A proline between two acidic residues, in a loop just past the end of a helix, is the landmark of this site on the DUF5611 domain-containing protein from Thermoplasmatales. The binder is a 123-residue nanobody. Every structure and binding effect described here is computed, and none is measured.

Target: MVRDYPVKRNFKTDLETLLSKCRTYDPEANARDGHIFMSVPGLKRIEIYAEGKKIFVTTETDTGYREPEKTVKIYNALIEDLTGYSAKERKKMLTK

Starting nanobody: QVQLQESGGGLVQAGSSLRLACAATGSSGPITSMGWYRQAPGKQRGMVAIITILGLAKYADSVKGRFTISRDNAKNTVYLQMNSLKPEDTATYYCHAREQYTLYGSVSEPGYWGQGTQVTVSS

Structure prediction before any mutation:
């Protein structure tokens, strides 16, 4: 499933900046063809690219992983680091 | 420039334990990940365990449950506790560290390798 997330005006969306942030979550995060590929506990594949002031994220769940609340915390931290918006702020944007 | 100093390798019997350590010095910015790769003769260098500055660790499947990676961020030092060693763990173990810093407005993220330490596990 592909999700898109807005990026705060003062956050950079160039590949190098995004990849360096991703590597604090997965030291094996890598880029090819302008897309970042990585994993975290509970998500065996994450693909990220930017277009304009949005990032687009595709995920594949590790169905064998038994701590989904930990996965959600890690994922929300990653998206906040990339975009500058917390999960709470993103939810507020959707309910207007 | 980052320099990596490895220690703790050696020759042991199968079933034994070893603890590797690697200290990073000379960084200009945070060391965002540290870990260990290994290479046996005739094989490609492969990841063993890596830990990020956030404490998130990854392990090769072949070492899960036997090896534990840990990190002291204040000392920029990574440790690998290797338990229940097997002959197939025999390899040169290389410390790897990734630095992140800004130079002339650009983010730079160089990786550095240690000299390698030999681990030999006899049957």
């Amino acid at each position: 499933m592909v999700r898109d997330y807005p990026v705060k005006r003062n956050f950079k969306t160039d590949l190098e900046t995004l990849l360096s942030k991703c590597r604090t979550y997965d030291p094996e995060a890598n880029a090819r063809d302008g897309h970042i590929f990585m994993s975290v506990p509970g998500l065996k594949r994450i693909e990220i690219y930017a277009e304009g002031k949005k990032i687009f994220v595709t995920t594949e769940t590790d169905t064998g992983y038994r701590e989904p609340e930990k996965t959600v915390k890690i994922y929300n931290a990653l998206i906040e680091d990339l975009t500058g918006y917390s999960a709470k702020e993103r939810k507020k944007m959707l309910t207007k | 420039q980052v320099q990596l100093q490895e220690s703790g390798g050696g020759l042991v019997q199968a079933g034994s334990s070893l603890r590797l350590a690697c200290a990073a010095t000379g960084s200009s910015g945070p060391i965002t990940s540290m870990g260990w790769y290994r290479q046996a003769p005739g094989k490609q260098r492969g990841m063993v365990a890596i830990i990020t500055i956030l404490g998130l660790a990854k392990y090769a499947d072949s070492v899960k449950g036997r090896f534990t990676i840990s990190r002291d961020n204040a000392k920029n030092t990574v440790y690998l506790q290797m338990n229940s060693l097997k002959p197939e763990d025999t390899a040169t173990y290389y410390c790897h560290a990734r630095e992140q810093y800004t130079l002339y407005g650009s983010v730079s993220e160089p990786g550095y390798w240690g000299q390698g330490t030999q681990v030999t596990v006899s049957s």

Numbering runs sequentially along each chain, without an antibody scheme. At the start, the binder's CDR2 covers the target's Thr24 through Glu28, including that proline, Pro27, while CDR3 lies against Ser20 and Arg23 on the target helix. Each round mutates the parent sequence, meaning the best design so far.

The interface after T32L, L56F and E109F is plausibly less stable. In the parent, Thr32 in CDR1 grazes the target's Thr24, Leu56 rests on its Tyr25 and Ile74, and Glu109 forms a salt bridge with its Arg23. All three side chains grow and the acid is lost, but the variant has no reliable pose, and no single mutation can be blamed.

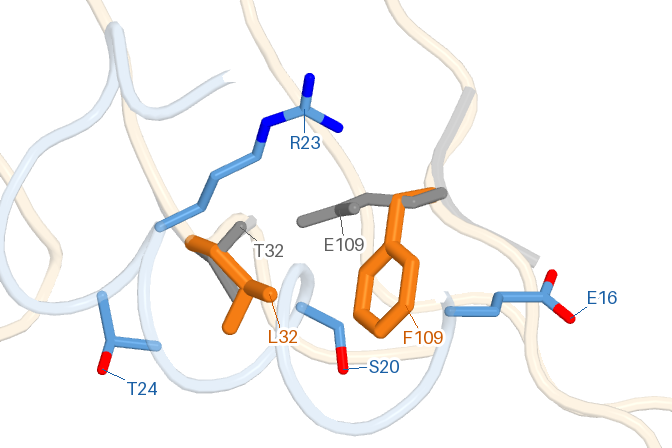
E109F and T32L laid onto the parent's pose near target Glu16, Ser20, Arg23 and Thr24, with old side chains gray, new ones orange and target residues blue. The close-ups each come from a single predicted structure, whose polar contacts are dashed; the discussion ignores those that don't recur across predictions.

Carrying I50Q, R98M and E109D, the binder is predicted to hold the target more weakly than the parent does. Ile50 gives the target's Pro27 a nonpolar partner, which glutamine may replace poorly. The other mutations remove a positive charge and shorten an acid, both near the target's Arg23. The new contacts are uncertain.

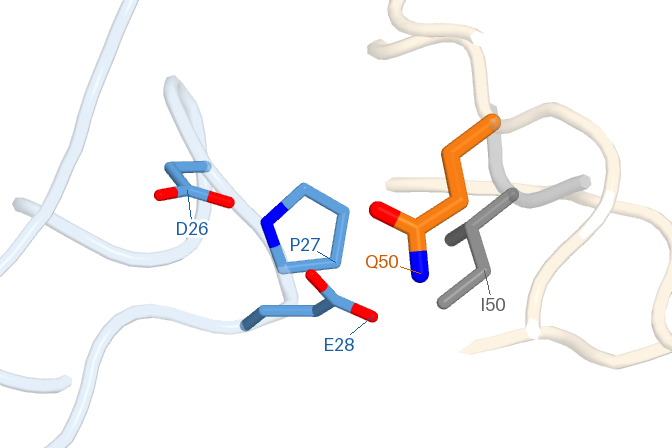
I50Q beside target Asp26, Pro27 and Glu28.

R98Y alone brings a computed loss in affinity. The binder's Arg98 sits close to the target's Arg23, so removing a like charge might seem helpful. Yet tyrosine yields no dependable pose, suggesting that the arginine contributes something that outweighs any repulsion.

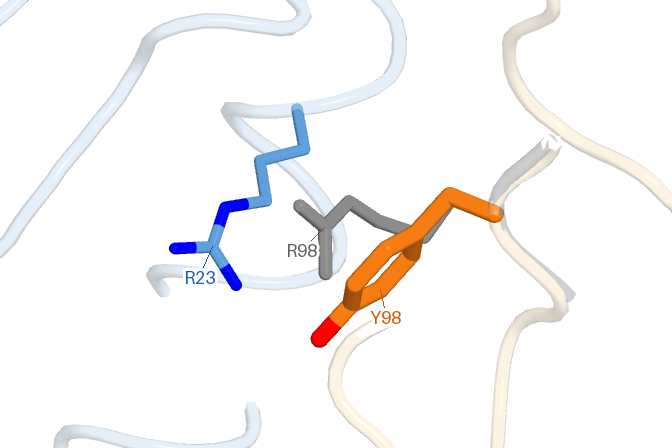
R98Y laid onto the parent's pose near target Arg23.

With E109D alone, the interface is plausibly less stable. Glu109 lies against the target's Ser20 while pairing with its Arg23. Aspartate keeps the charge but is one methylene shorter and may place it badly, though the pose is too uncertain to confirm that.

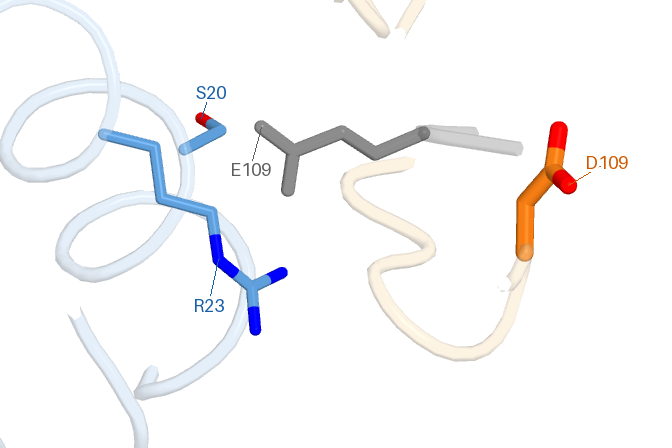
E109D laid onto the parent's pose near target Ser20 and Arg23.

The binder with S33G makes a weaker predicted interaction than the parent. Ser33 in CDR1 only brushes the target's Pro27, so contacts explain little. Glycine could loosen the local backbone, and the variant settles into no clear pose.

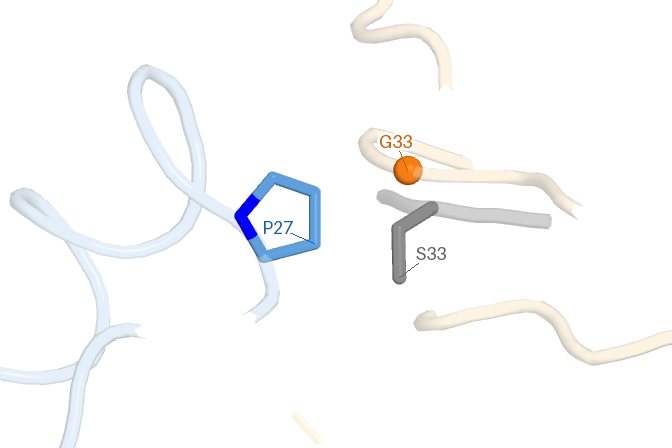
S33G beside target Pro27.

For R98K, the prediction is a loss in affinity. Lysine keeps the positive charge near the target's Arg23, but leaves the binder's placement unresolved. Since tyrosine also fares worse, I infer that position 98 depends on arginine's particular reach or its flat, hydrogen-bonding guanidinium group.

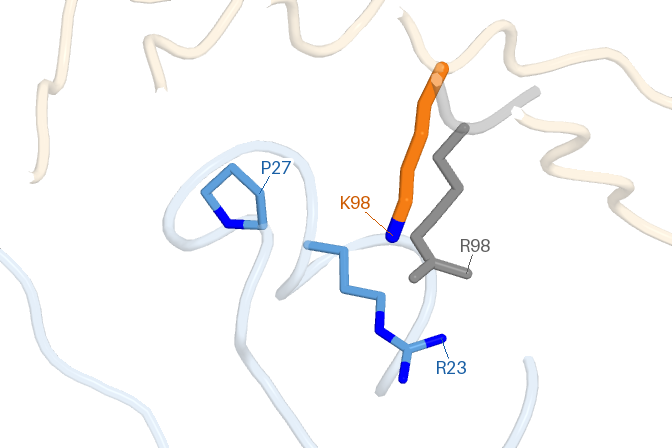
R98K near target Arg23 and Pro27.

After S106Y, S108R and G111D, all in CDR3, the interface is plausibly more stable, and this variant becomes the parent. Ser108 previously skimmed the target's Glu16, and none of the new side chains makes a steady contact. Elsewhere, the binder's Thr52 gains packing on target Tyr25, and its Arg98 gains a hydrogen bond to the backbone of target Pro27. The effect may be indirect, through loop shape, and cannot be assigned to one mutation.

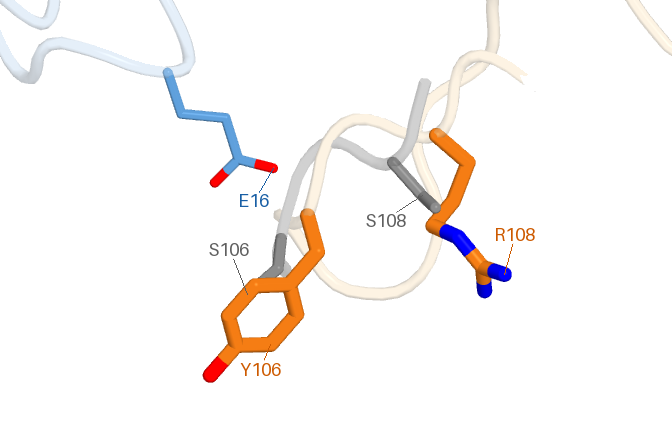
S108R and S106Y, with target Glu16.

Carrying K58A, R98Q and Q100N, the binder is expected to bind far more weakly than the parent. Alanine cannot reproduce the salt bridges from Lys58 to the target's Asp26 and Glu28, or its hydrogen bond to Ser39. Arg98 and Gln100, which bond to the target backbone at Pro27 and Ser20 respectively, are both shortened. Several polar anchors are thus disturbed at once, and no credible pose emerges.

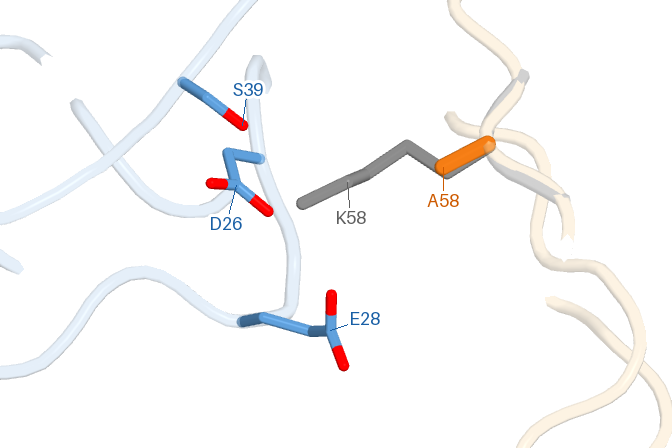
K58A laid onto the parent's pose near target Asp26, Glu28 and Ser39.

Together, I50V, L56S and E109L give a large computed loss in affinity. Valine offers less surface to the target's Pro27 and Glu28, serine gives up leucine's hydrophobic bulk against its Tyr25 and Ile74, and the new leucine cannot pair with its Arg23. Any of these could matter, and the modelled complex is too uncertain to separate them.

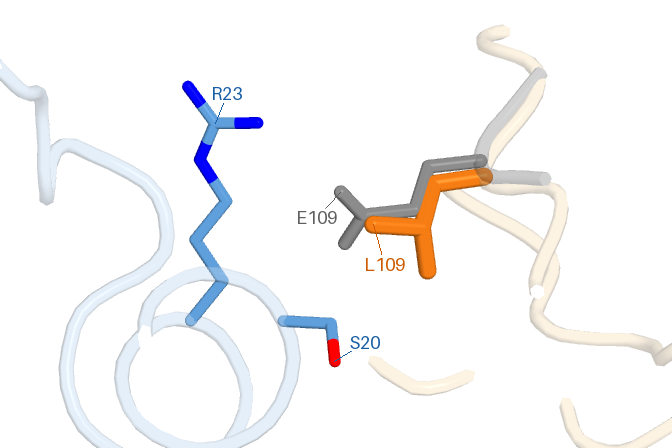
E109L laid onto the parent's pose near target Ser20 and Arg23.

The interface after E109N is plausibly far more stable, and the mutation is carried forward. Asn109 still packs against the target's Ser20 but gives up the salt bridge to Arg23. The binder's Lys58 now packs on target Pro27, Arg98 on target Arg23, and Tyr106 on target Lys12. Meanwhile, its Thr32, Ser33 and Ile50 lose contacts with target Thr24, Pro27 and Glu28, respectively. A small neutral amide may let the binder seat itself better. The similarly sized aspartate did worse, which points to neutrality, although it was tried in a different parent.

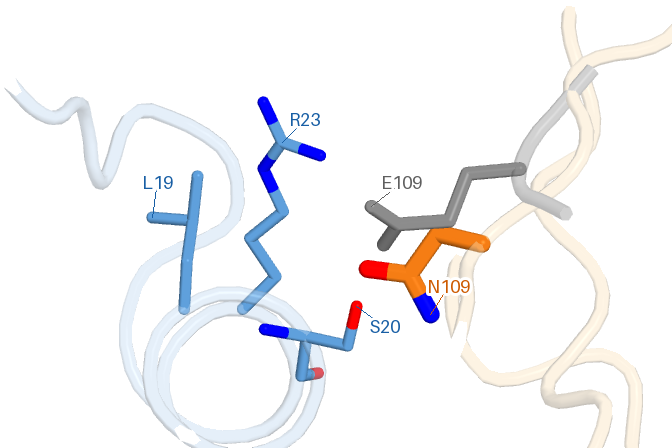
E109N near target Leu19, Ser20 and Arg23.

With K58Y, Y106E and N109S, the predicted interaction falls far below the parent's. Tyrosine cannot keep the salt bridge from Lys58 to the target's Asp26, glutamate replaces a ring resting on its Lys12 and Asp14, and serine offers less to its Ser20. Where these side chains end up is unclear.

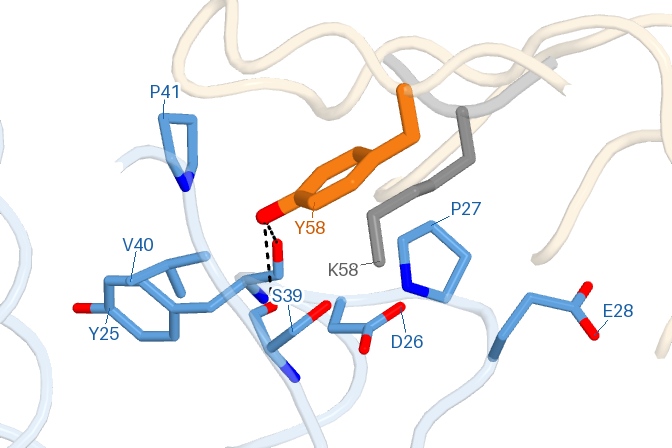
K58Y among target Tyr25, Asp26, Pro27, Glu28, Ser39, Val40 and Pro41.

I50Y produces a large predicted loss in affinity. The tyrosine keeps isoleucine's contact with the target's Pro27, adds packing on Glu28 and hydrogen-bonds to Asp26. However, the binder's Lys58 loses its packing on that proline. The larger ring may crowd the lysine, a reminder that added contacts need not improve an interface.

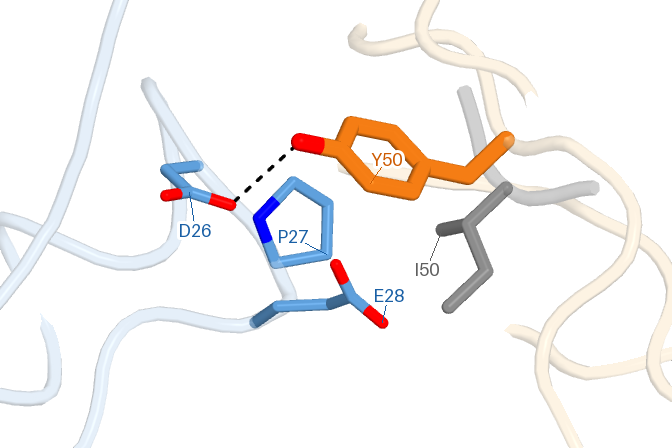
I50Y beside target Asp26, Pro27 and Glu28.

Y106E by itself leaves an interface that is plausibly far less stable. Tyr106 lies against the target's Lys12 and Asp14. Glutamate might pair with the lysine, but it also brings negative charge toward the aspartate and removes a broad packing surface. With no trustworthy pose, those explanations remain inferences.

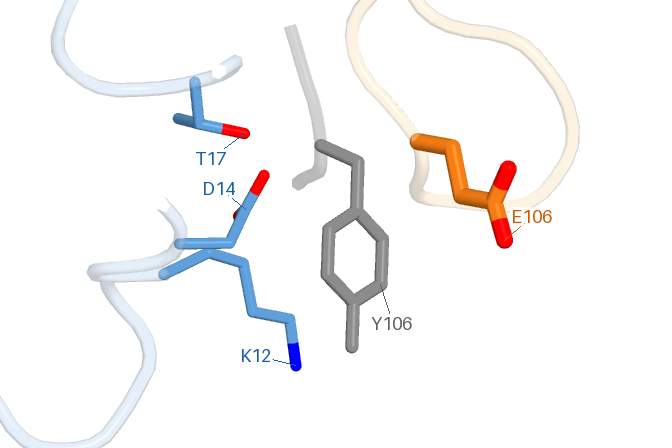
Y106E laid onto the parent's pose near target Lys12, Asp14 and Thr17.

Carrying Y106D, V107L and R108H, the binder has a far weaker modelled interaction than the parent. Besides removing the ring at 106, this alters two residues now closely engaged with the target. Val107 packs on target Thr17, Ser20 and Lys21, and its backbone hydrogen-bonds to the first two. Arg108 forms a salt bridge with target Asp14, lies against Glu16 and hydrogen-bonds to Thr17. Leucine may fit poorly, and histidine is shorter and mostly neutral, but their placement is unresolved.

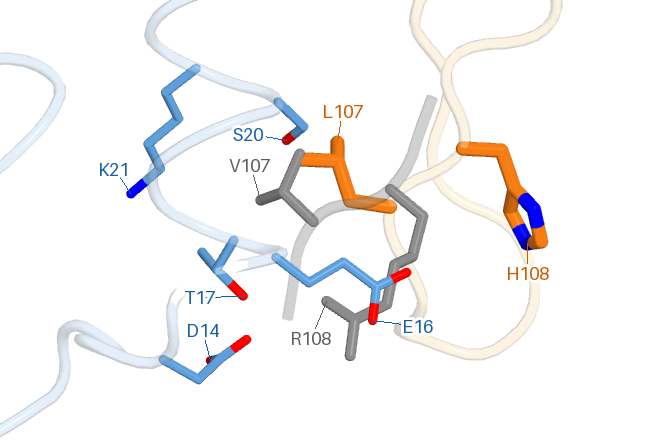
V107L and R108H near target Asp14, Glu16, Thr17, Ser20 and Lys21.

R98Y, G105R and N109H come out with a large loss in computed affinity. They replace the arginine touching the target's Arg23 and Pro27, add a long cation where glycine just reaches its Lys12 and Thr17, and put a ring against its Ser20. No convincing pose results. R98Y was unfavorable alone earlier, but its share here is unknown.

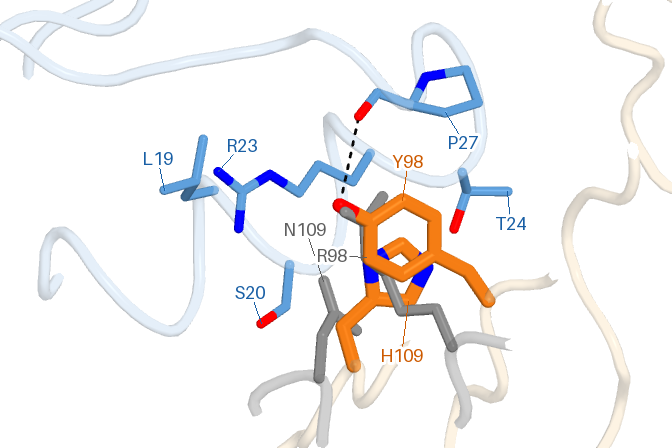
N109H and R98Y near target Leu19, Ser20, Arg23, Thr24 and Pro27.

The interface after T32W, Y106R and R108K is plausibly far less stable. Tryptophan adds bulk where threonine scarcely meets the target's Thr24, and arginine puts positive charge near its Lys12. Lysine keeps the charge of Arg108 but may not serve target Asp14 and Thr17 together. The pose is again uncertain, so the causes stay entangled.

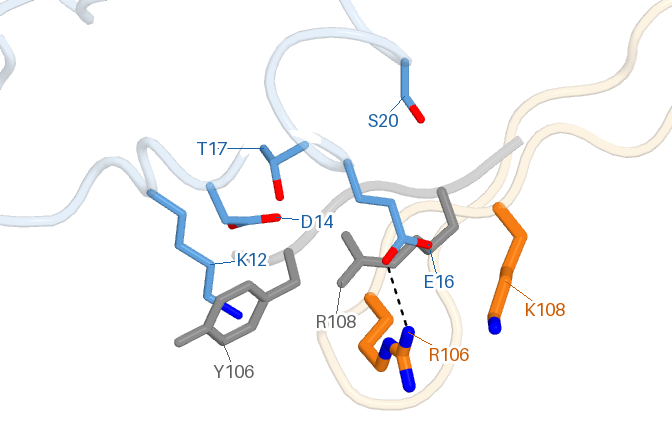
R108K and Y106R near target Lys12, Asp14, Glu16, Thr17 and Ser20.

With P110A, the binder is predicted to bind more strongly than the parent, and the mutation is kept. Neither proline nor alanine makes steady contact with the target, but the neighboring Asn109 gains a hydrogen bond to target Arg23. Releasing proline's backbone constraint may let the asparagine turn toward that partner.

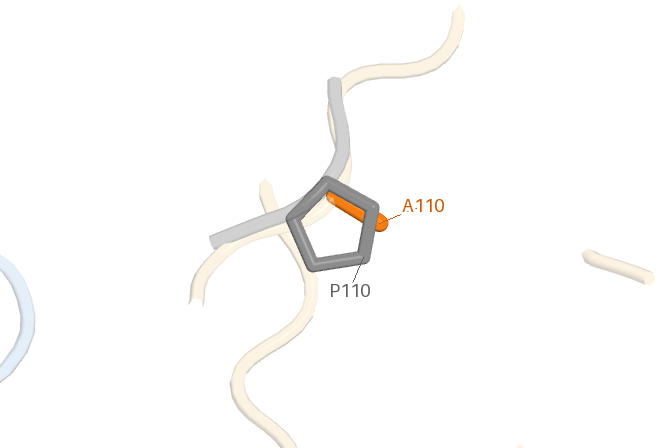
P110A, with no target residue close enough to be drawn.

The best design overall carries S106Y, S108R, E109N, P110A and G111D, all in CDR3. It has a confidently modelled interface and is predicted to be far better than the start.

Final nanobody: QVQLQESGGGLVQAGSSLRLACAATGSSGPITSMGWYRQAPGKQRGMVAIITILGLAKYADSVKGRFTISRDNAKNTVYLQMNSLKPEDTATYYCHAREQYTLYGYVRNADYWGQGTQVTVSS

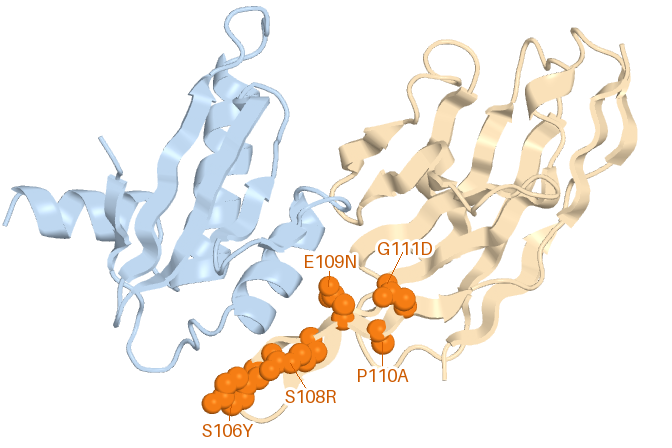
The whole final complex, with the target pale blue, the binder pale orange and the side chains that differ from the start as orange spheres.

Around the target's Tyr25 and Pro27, the predictions favor the original CDR2: aliphatic Ile50, Leu54 and Leu56 for packing, Thr52 for a hydrogen bond to the target backbone at Thr24, and Lys58 for target Asp26 and Ser39. Support for Ile50 includes a single mutation, while the rest comes from contacts or combined changes.

Along the target helix and the loop before it, the predictions favor an aromatic at binder position 106 against Lys12 and Asp14, a compact valine at 107, and an arginine at 108 reaching Asp14 and Thr17. Beside the target's Arg23, they favor arginine at 98 despite the like charge, and neutral asparagine at 109 followed by alanine. They argue against a tyrosine ring at 50, an acid at 106 or 109, glycine at 33, and lysine or tyrosine at 98.